# Mutating a minibinder against an Fe-S metabolism associated protein

The target is an Fe-S metabolism associated domain-containing protein from Pseudoclavibacter.

Target sequence: MHDVTLPESLDLLREELLEVSPRDRLELLAEIGAELPGVDPGDAESFERVIECQSPVFFDVSLTPERRVHLRISVPPGAPMTRGFAAALVQGVDGQEPEALLRLPEDLPSALGLTDLVSPLRRSGMVALQARAKRQLLERLSAAGLS

Starting binder sequence: PKDPEKAFEKIIKLIKENASDEKDFEKILKRFKEIKEESGGKITKKSLKVMLIYLEDNAEEVLDWKVLFRIFEIIHS

Here is the predicted structure of the unmutated complex.
């Protein structure tokens, strides 16, 4: 798992996270979460819920006409770690070719150095969000005959 | 917030009102005191944000997400 095929922005983020202390790492992730683009509440109501998260986390994956990923994630402001992970995922995958999401390591929280810093419950929600996004993308690719 | 100490008092009161188990409340308060000490004995907007990080990861079984959202609002008011 150390031969990582991360999108450039995620690889840079990984380097930044690993360069700082574990304590500062969580604060850095929370700051990244502040950059998570807003989602229109009307749109978010139709999104898929990540039931593994106790907070109401919703997401949608679609494909543009140019075969680029459009990833939108709604996370309540009171969940800074979850927002930070969601923001990292959007930064790495939104606007990219499908391979950027499909080739991510299955345990992206671990790849970002978060394994021992968040609870198993929080990590499980993060991994589930990643896995659900990949599944939705595969469904969109299959429907479009682009696989 | 304009007055981080006042925001802290509001957050403590909110947590006390919403934590049904005194033992859970005391555990949270103990951690908040440690965070305050790590921040030089001051309550700042930064230390309040660190407290919210702790609550998301350690207290969601005790506090509903709506309470965490209200705490976020107090921090950013």
């Amino acid at each position: 798992m150390h031969d990582v095929t991360l999108p450039e922005s995620l690889d840079l983020l990984r380097e930044e996270l690993l360069e700082v202390s574990p304590r500062d790492r969580l604060e850095l992730l929370a700051e990244i979460g502040a950059e998570l683009p807003g989602v229109d509440p009307g749109d978010a109501e139709s999104f898929e819920r990540v039931i593994e998260c106790q907070s109401p986390v919703f997401f949608d994956v679609s494909l543009t006409p140019e075969r680029r990923v459009h990833l939108r994630i709604s996370v309540p402001p009171g969940a800074p770690m979850t927002r930070g992970f969601a923001a990292a995922l959007v930064q790495g995958v939104d606007g990219q070719e499908p391979e950027a999401l499909l080739r991510l390591p299955e345990d992206l929280p671990s790849a970002l150095g978060l394994t021992d810093l968040v609870s198993p419950l929080r990590r499980s929600g993060m991994v589930a969000l990643q896995a659900r996004a990949k599944r939705q993308l595969l469904e969109r690719l299959s429907a479009a005959g682009l696989s | 917030p304009k007055d981080p100490e006042k925001a802290f008092e509001k957050i403590i009161k909110l947590i006390k009102e919403n934590a049904s188990d005194e033992k859970d409340f005391e555990k949270i308060l103990k951690r908040f005191k440690e965070i305050k000490e790590e921040s030089g004995g001051k309550i700042t907007k930064k230390s309040l944000k660190v407290m919210l990080i702790y609550l998301e990861d350690n207290a969601e079984e005790v506090l509903d997400w709506k309470v965490l959202f209200r705490i976020f609002e107090i921090i950013h008011s």

Every structure and every change in binding described here is a prediction, not a measurement.

## Glu56Arg + Glu60Asp

On binder helix 3, Glu56 hydrogen-bonds to the backbone of target Met81 and Thr82, and both Glu56 and Glu60 form salt bridges with target Arg122. The pair of mutations is predicted to be strongly deleterious. No reliable binding pose emerges, plausibly because arginine brings bulk and positive charge to a site that accommodated a carboxylate.

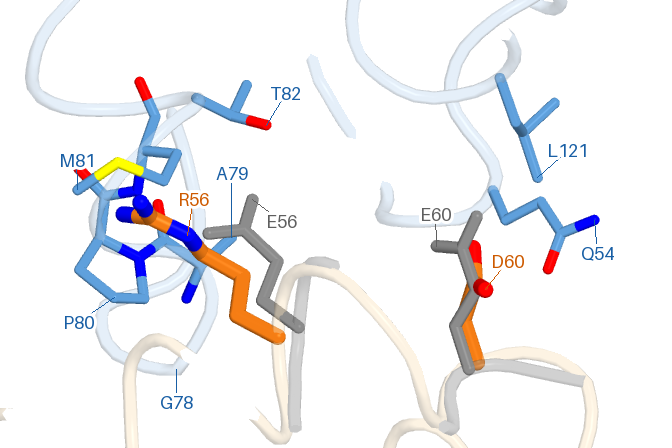
Glu56Arg + Glu60Asp overlaid on the earlier pose, with old side chains gray, new ones orange, and target residues including Gln54, Met81 and Thr82 blue. These views use one predicted model apiece and draw its polar contacts as dashes; the discussion ignores those that don't recur across predictions.

## Leu52Lys + Glu60Ala

Binder Leu52 rests against target Gly78 and Pro80, while Glu60 reaches target Gln54, Leu121 and Arg122. This variant ranks far lower than the start and cannot be placed with confidence. Adding charge at a nonpolar contact and removing a salt bridge could both contribute.

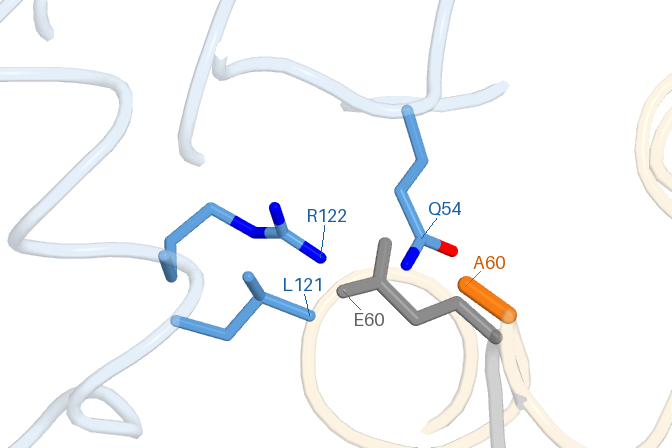
Glu60Ala on the earlier pose, near target Gln54, Leu121 and Arg122.

## Val50Ala + Glu60Asp

Both mutations shorten a binder side chain: Val50 touches target Glu27, and Glu60 pairs with target Arg122. The predicted loss is large, and the pose is uncertain. The shorter residues may fall short of their partners, though neither is tested alone.

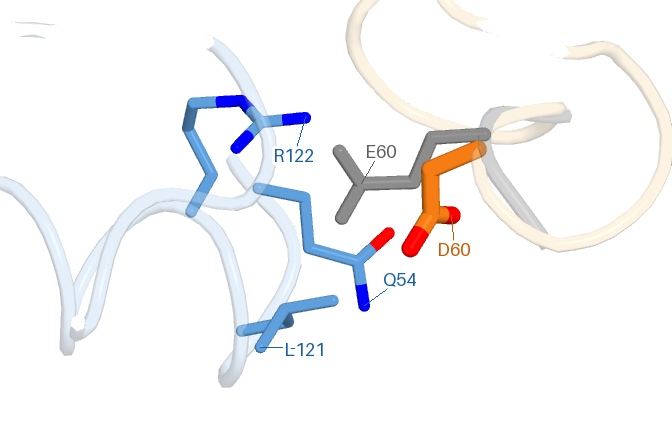
Glu60Asp on the earlier pose, beside target Gln54, Leu121 and Arg122.

## Glu38His + Glu60Arg

Glu38, on binder helix 2, leans on target Arg23, and Glu60 has its salt bridge to target Arg122. Predicted binding is much weaker, with no dependable pose. Repulsion between the new arginine and target Arg122 is a reasonable guess.

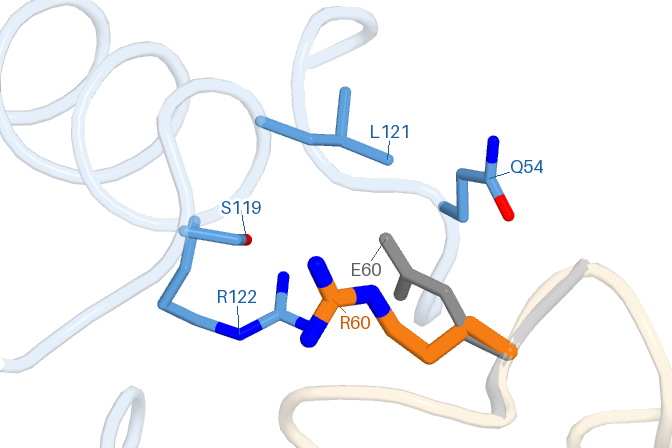
Glu60Arg on the earlier pose, with target Gln54, Ser119, Leu121 and Arg122.

## Lys46His + Ile53Lys

Binder Lys46 forms a salt bridge with target Glu27, and Ile53 sits among target Leu26, Ala30, Pro80 and Met81. The variant ranks far lower, and its placement is unresolved. Lysine probably suits this hydrophobic patch poorly, while a mostly uncharged histidine is an unlikely salt-bridge partner.

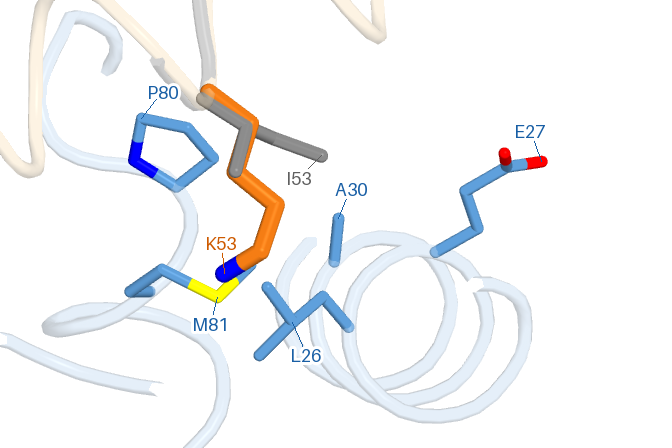
Ile53Lys on the earlier pose, among target Leu26, Ala30, Pro80 and Met81.

## Ile53Met + Leu68Met

Methionine replaces binder Ile53, in the hydrophobic patch, and Leu68, which meets target Gly78 from helix 4. The modelled interface deteriorates. Met68 keeps its contact, while Met53 trades target Ala30 for Glu27. A flexible, unbranched chain may fill the patch less snugly than isoleucine.

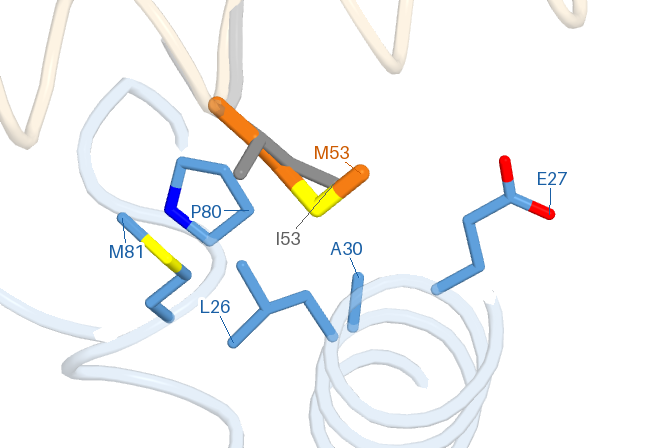
Ile53Met with target Leu26, Glu27, Ala30, Pro80 and Met81.

## Lys46Glu + Ile53Val

This variant reverses the binder charge facing target Glu27 and trims one carbon from the residue in the hydrophobic patch. A large predicted loss follows, without a convincing pose. Charge repulsion and an underfilled patch are both possible causes.

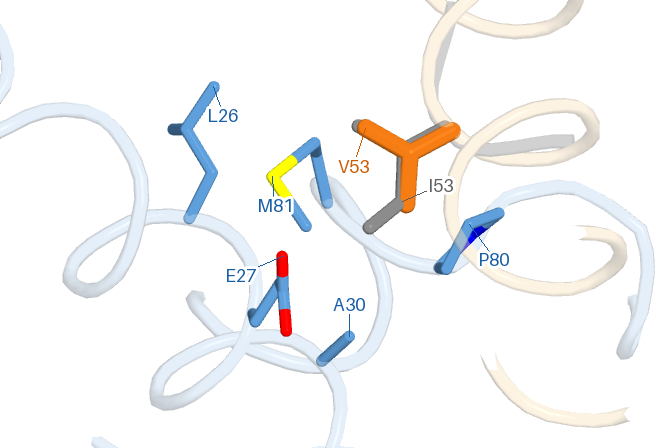
Ile53Val on the earlier pose, facing target Leu26, Ala30, Pro80 and Met81.

## Lys46Arg + Phe72His

Binder Lys46 pairs with target Glu27, and Phe72, on helix 4, lies against target Pro77. The combination is predicted to be beneficial and becomes the best design so far.

Arg46 bridges both target Asp24 and Glu27, and His72 keeps the proline contact. Elsewhere, binder Asp57 gains a salt bridge to target Arg122, and Glu60 hydrogen-bonds to target Ser55 while leaving Leu121. Arginine's broad guanidinium group seems well suited to two neighbouring carboxylates, although His72 may share the credit.

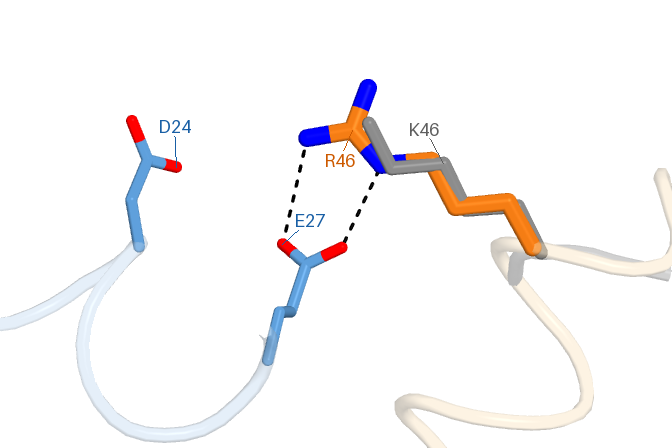
Lys46Arg with target Asp24 and Glu27.

## Leu52Ala + Phe69Tyr

Binder Leu52 covers target Gly78 and Pro80, and Phe69 touches target Pro77. The variant ranks far lower than the best design so far. Ala52 only grazes target Pro80, whereas Tyr69 retains its contact. Lost packing at position 52 is the likelier cause, apparently outweighing new polar contacts from binder Glu38 and His72.

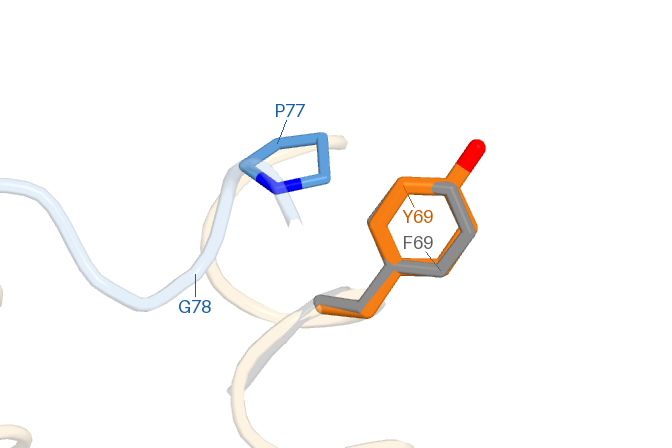
Phe69Tyr beside target Pro77 and Gly78.

## Glu60Asp + Leu68Phe

Binder Glu60 now contacts target Gln54, Ser55 and Arg122, while Leu68 rests on target Gly78. Predicted binding is weaker. Asp60 keeps the salt bridge and gains a backbone hydrogen bond to target Gln54, but loses Ser55. Phe68 stays on the glycine, and binder Asp57 loses its salt bridge. The cost could lie in these polar rearrangements or in the bulkier ring.

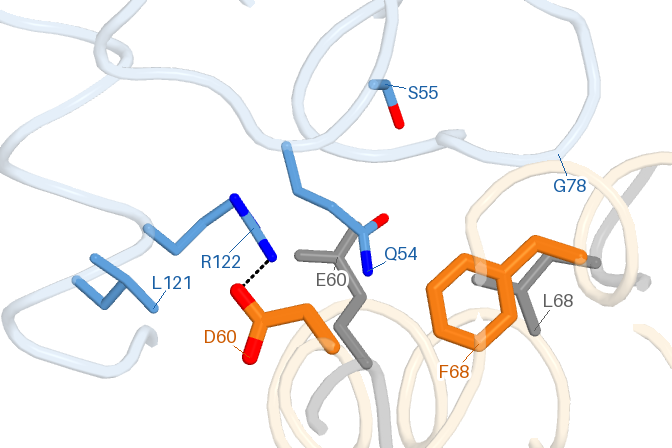
Glu60Asp + Leu68Phe with target Gln54, Ser55, Gly78 and Arg122.

## Leu52Phe + Leu68Val

Both binder leucines touch target Gly78, and Leu52 also meets target Pro80. Replacing them is predicted to be highly deleterious and leaves no trustworthy pose. Both replacements are hydrophobic, which suggests that shape matters against this stretch of the target.

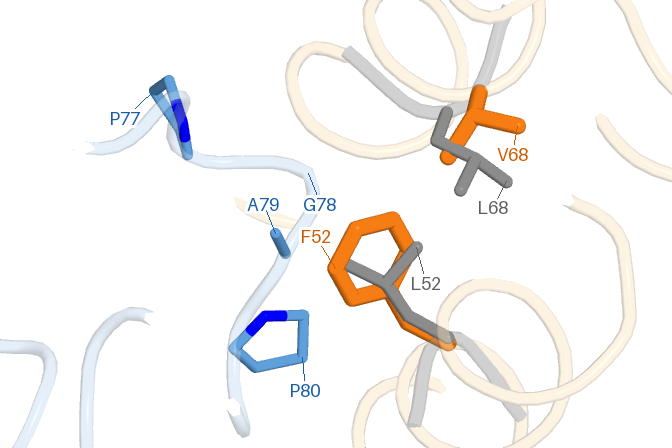
Leu52Phe + Leu68Val on the earlier pose, along target Pro77 to Pro80.

## Asp57Asn + Glu60Asp

Binder Asp57 hydrogen-bonds to target Ser119, Glu60 to target Ser55, and both pair with target Arg122. The modelled interface improves, and both mutations are carried forward.

Asn57 gives up the salt bridge but hydrogen-bonds to the backbone of target Leu117, as an amide donor can. Asp60 keeps its salt bridge, touches target Leu121 and bonds through its backbone to target Gln54. Binder Glu38 also pairs with target Arg23. Since Asp60 has already appeared in lower-ranking variants, its effect may depend on the accompanying mutations.

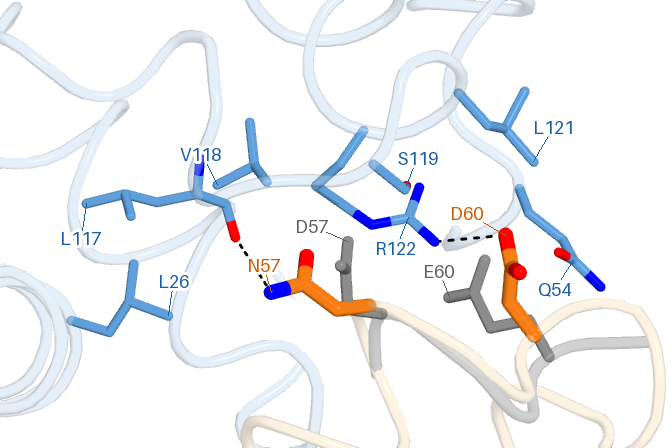
Asp57Asn + Glu60Asp with target Gln54, Leu117, Ser119, Leu121 and Arg122.

## Lys42Glu + Asn57Asp

Binder Lys42 lies in a loop with no persistent target contact, and Asn57 engages target Leu117, Val118 and Ser119. The pair is predicted to be neutral and is not kept. Asp57 loses the bond to target Leu117 but recovers the salt bridge with Arg122. The two arrangements may be worth about the same, which hints that Asp60 contributed to the preceding gain.

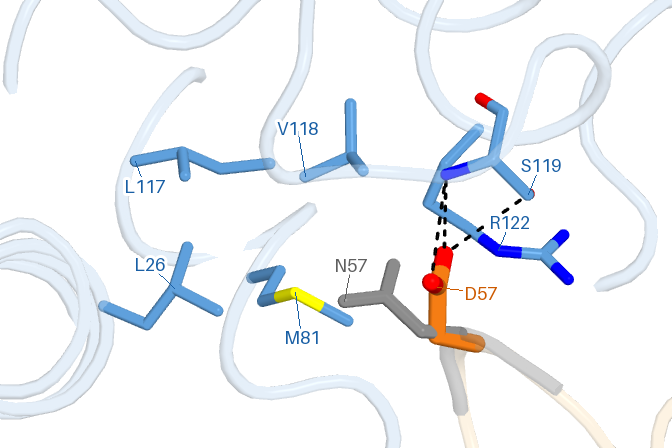
Asn57Asp among target Met81, Leu117, Val118, Ser119 and Arg122.

## Arg46Lys + Asn57Gln

Binder Arg46 pairs with target Glu27 in the current model, and Asn57 bonds to the backbone of target Leu117. The result is a large predicted loss with an uncertain pose. Both mutations preserve the chemical class, so geometry is the likely problem: glutamine may be too long, and lysine offers fewer hydrogen-bonding directions than arginine.

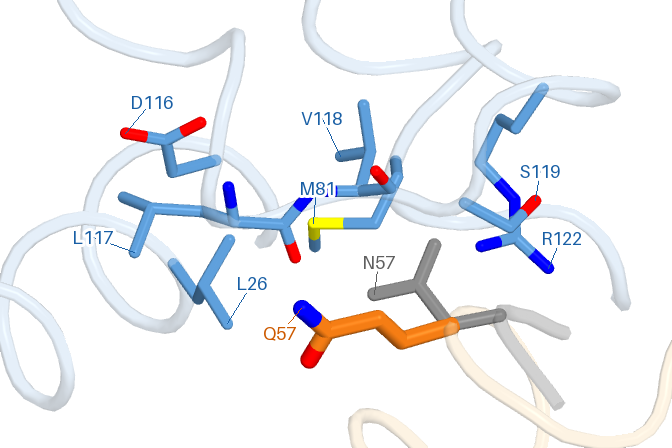
Asn57Gln near target Asp116, Leu117, Val118 and Ser119.

## Val50Asp + Asp60Asn

Binder Val50 lies against target Glu27, and Asp60 forms a salt bridge with target Arg122. This variant ranks much lower and has no reliable placement. It puts an acid beside an acid and removes a charge pair, either of which might be responsible.

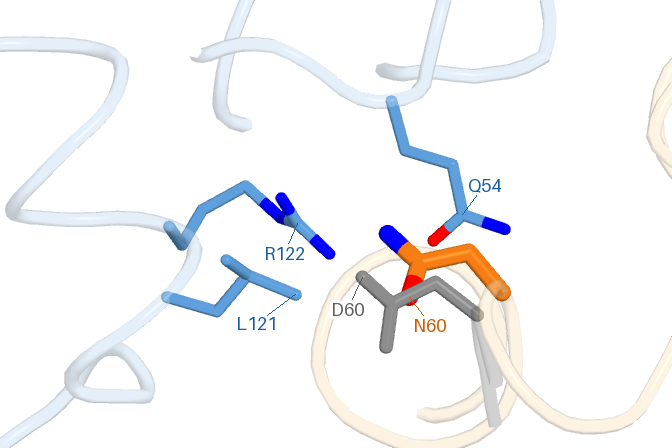
Asp60Asn on the earlier pose, with target Gln54, Leu121 and Arg122.

## Asp60Val + Phe69Asp

Binder Asp60 contacts target Gln54, Leu121 and Arg122, and Phe69 rests on target Pro77. Predicted binding is stronger, making this the best design so far.

Val60 touches only target Gln54, but neighbouring binder Glu61 takes over the salt bridge to target Arg122. Asp69 keeps the proline contact and adds a hydrogen bond to the backbone of target Gly78. A few packing contacts disappear, including binder Ile53 on target Pro80. The handover to Glu61 may explain why position 60 can lose its charge here, though the gain cannot be assigned to either mutation alone.

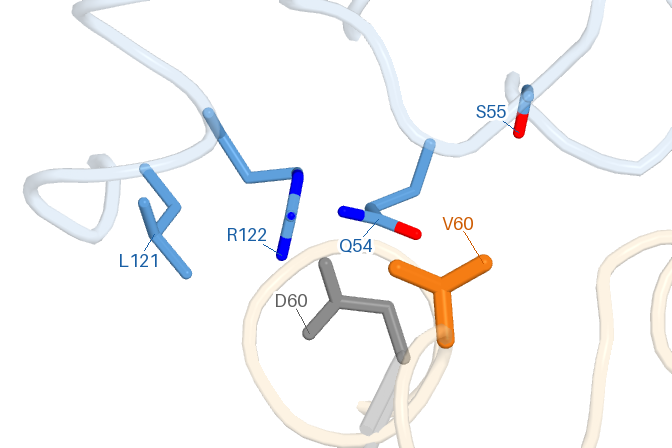
Asp60Val with target Gln54, Ser55, Leu121 and Arg122.

## Glu38Lys + Arg46Glu

Binder Glu38 only brushes target Arg23, whereas Arg46 bridges target Asp24 and Glu27. Reversing both charges is predicted to be severely deleterious, and no credible pose remains. Repulsion between Glu46 and the two target acids is the simplest explanation, with Lys38 possibly adding to it near the arginine.

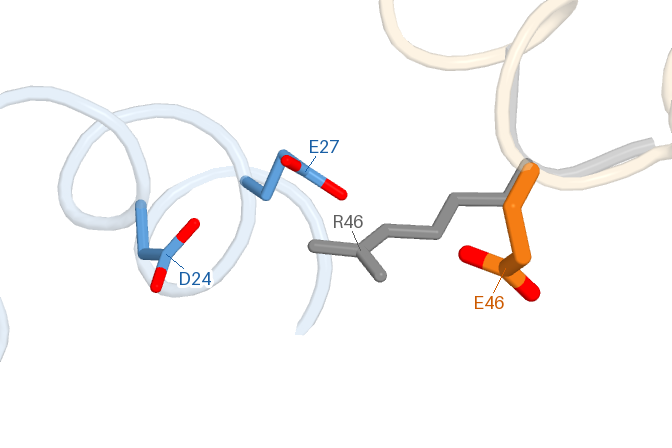
Arg46Glu on the earlier pose, facing target Asp24 and Glu27.

## Glu56Tyr + Leu68Asn

Binder Glu56 hydrogen-bonds to the backbone of target Met81 and Thr82, and Leu68 touches target Gly78. The modelled interface deteriorates sharply. Tyr56 still occupies the site and bonds to target Thr82, but both bonds to that stretch of backbone vanish. Asn68 keeps its contact, while binder Asn57 loses some of its bonds to target Ser119. A carboxylate probably suits the backbone NH groups at the start of this target helix better than a phenol does.

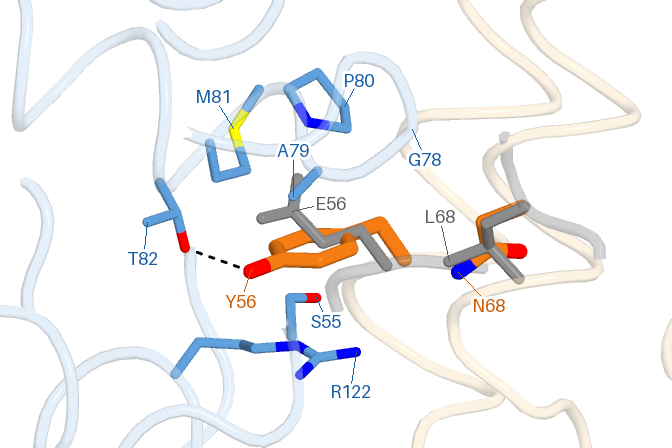
Glu56Tyr + Leu68Asn with target Gly78, Pro80, Met81, Thr82 and Arg122.

## Arg46Lys + Asn57Ser

Binder Arg46 spans target Asp24 and Glu27, while Asn57 hydrogen-bonds to target Leu117, Ser119 and Arg122. Predicted binding is far weaker. Lys46 reaches only target Glu27, and Ser57 keeps just a bond from its own backbone to target Ser119. The salt bridge with target Arg122 shifts from binder Glu61 to Glu56. Thinner polar networks at both mutated sites probably account for the loss.

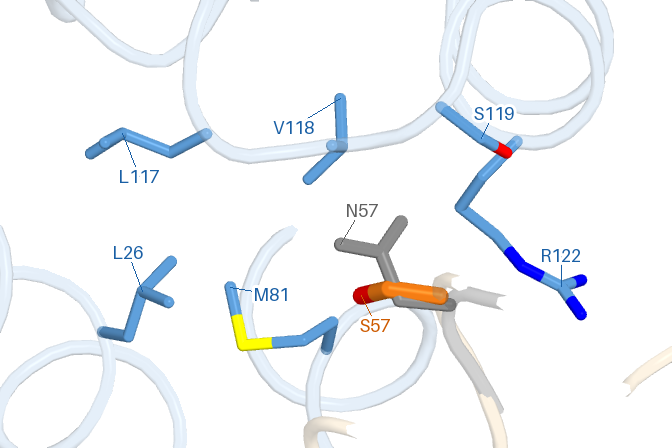
Asn57Ser beside target Met81, Leu117, Val118, Ser119 and Arg122.

## The final design and what the target favors

The best design overall carries Lys46Arg + Asp57Asn + Glu60Val + Phe69Asp + Phe72His. It ranks far higher than the start, and its interface is predicted with confidence.

Final binder sequence: PKDPEKAFEKIIKLIKENASDEKDFEKILKRFKEIKEESGGKITKRSLKVMLIYLENNAVEVLDWKVLDRIHEIIHS

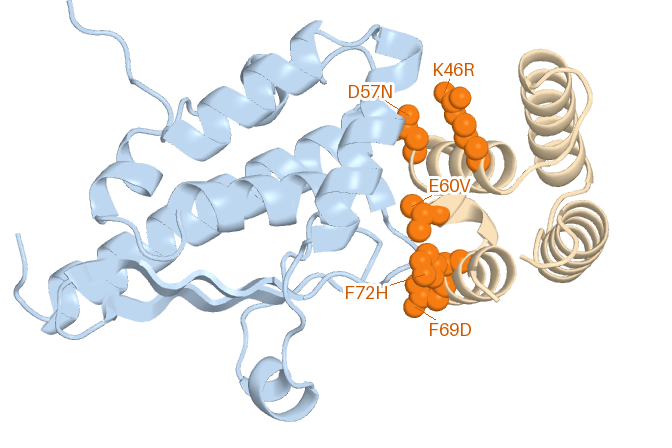
The whole final complex, with the target pale blue, the binder pale orange and side chains that differ from the start as orange spheres.

Because the mutations come in pairs, preferences at single positions remain inferences. Binder helix 3 carries most of the interface. The predictions favor arginine at 46 facing target Asp24 and Glu27, and glutamate at 56 against the backbone of target Met81 and Thr82. At binder position 57, asparagine or aspartate suits the target loop around Ser119. An acid within reach of target Arg122 also appears useful, but position 60 can be valine when binder Glu61 supplies that charge.

Between these polar anchors, the predictions favor branched hydrophobic residues: binder Val50, Leu52 on target Pro80, and Ile53 among target Leu26, Ala30 and Met81. On binder helix 4, Trp65, which is never varied, covers target Ser55 and Pro56, and Leu68 meets target Gly78. Binder positions 69 and 72 accept polar aspartate and histidine beside target Pro77.

The predictions argue against acids at binder positions 46 and 50, arginine or tyrosine at 56, arginine at 60, and glutamine or serine at 57. They also disfavor adding charge at 52 or 53, or changing side-chain shape at 52, 53 or 68, even when the replacement is still hydrophobic.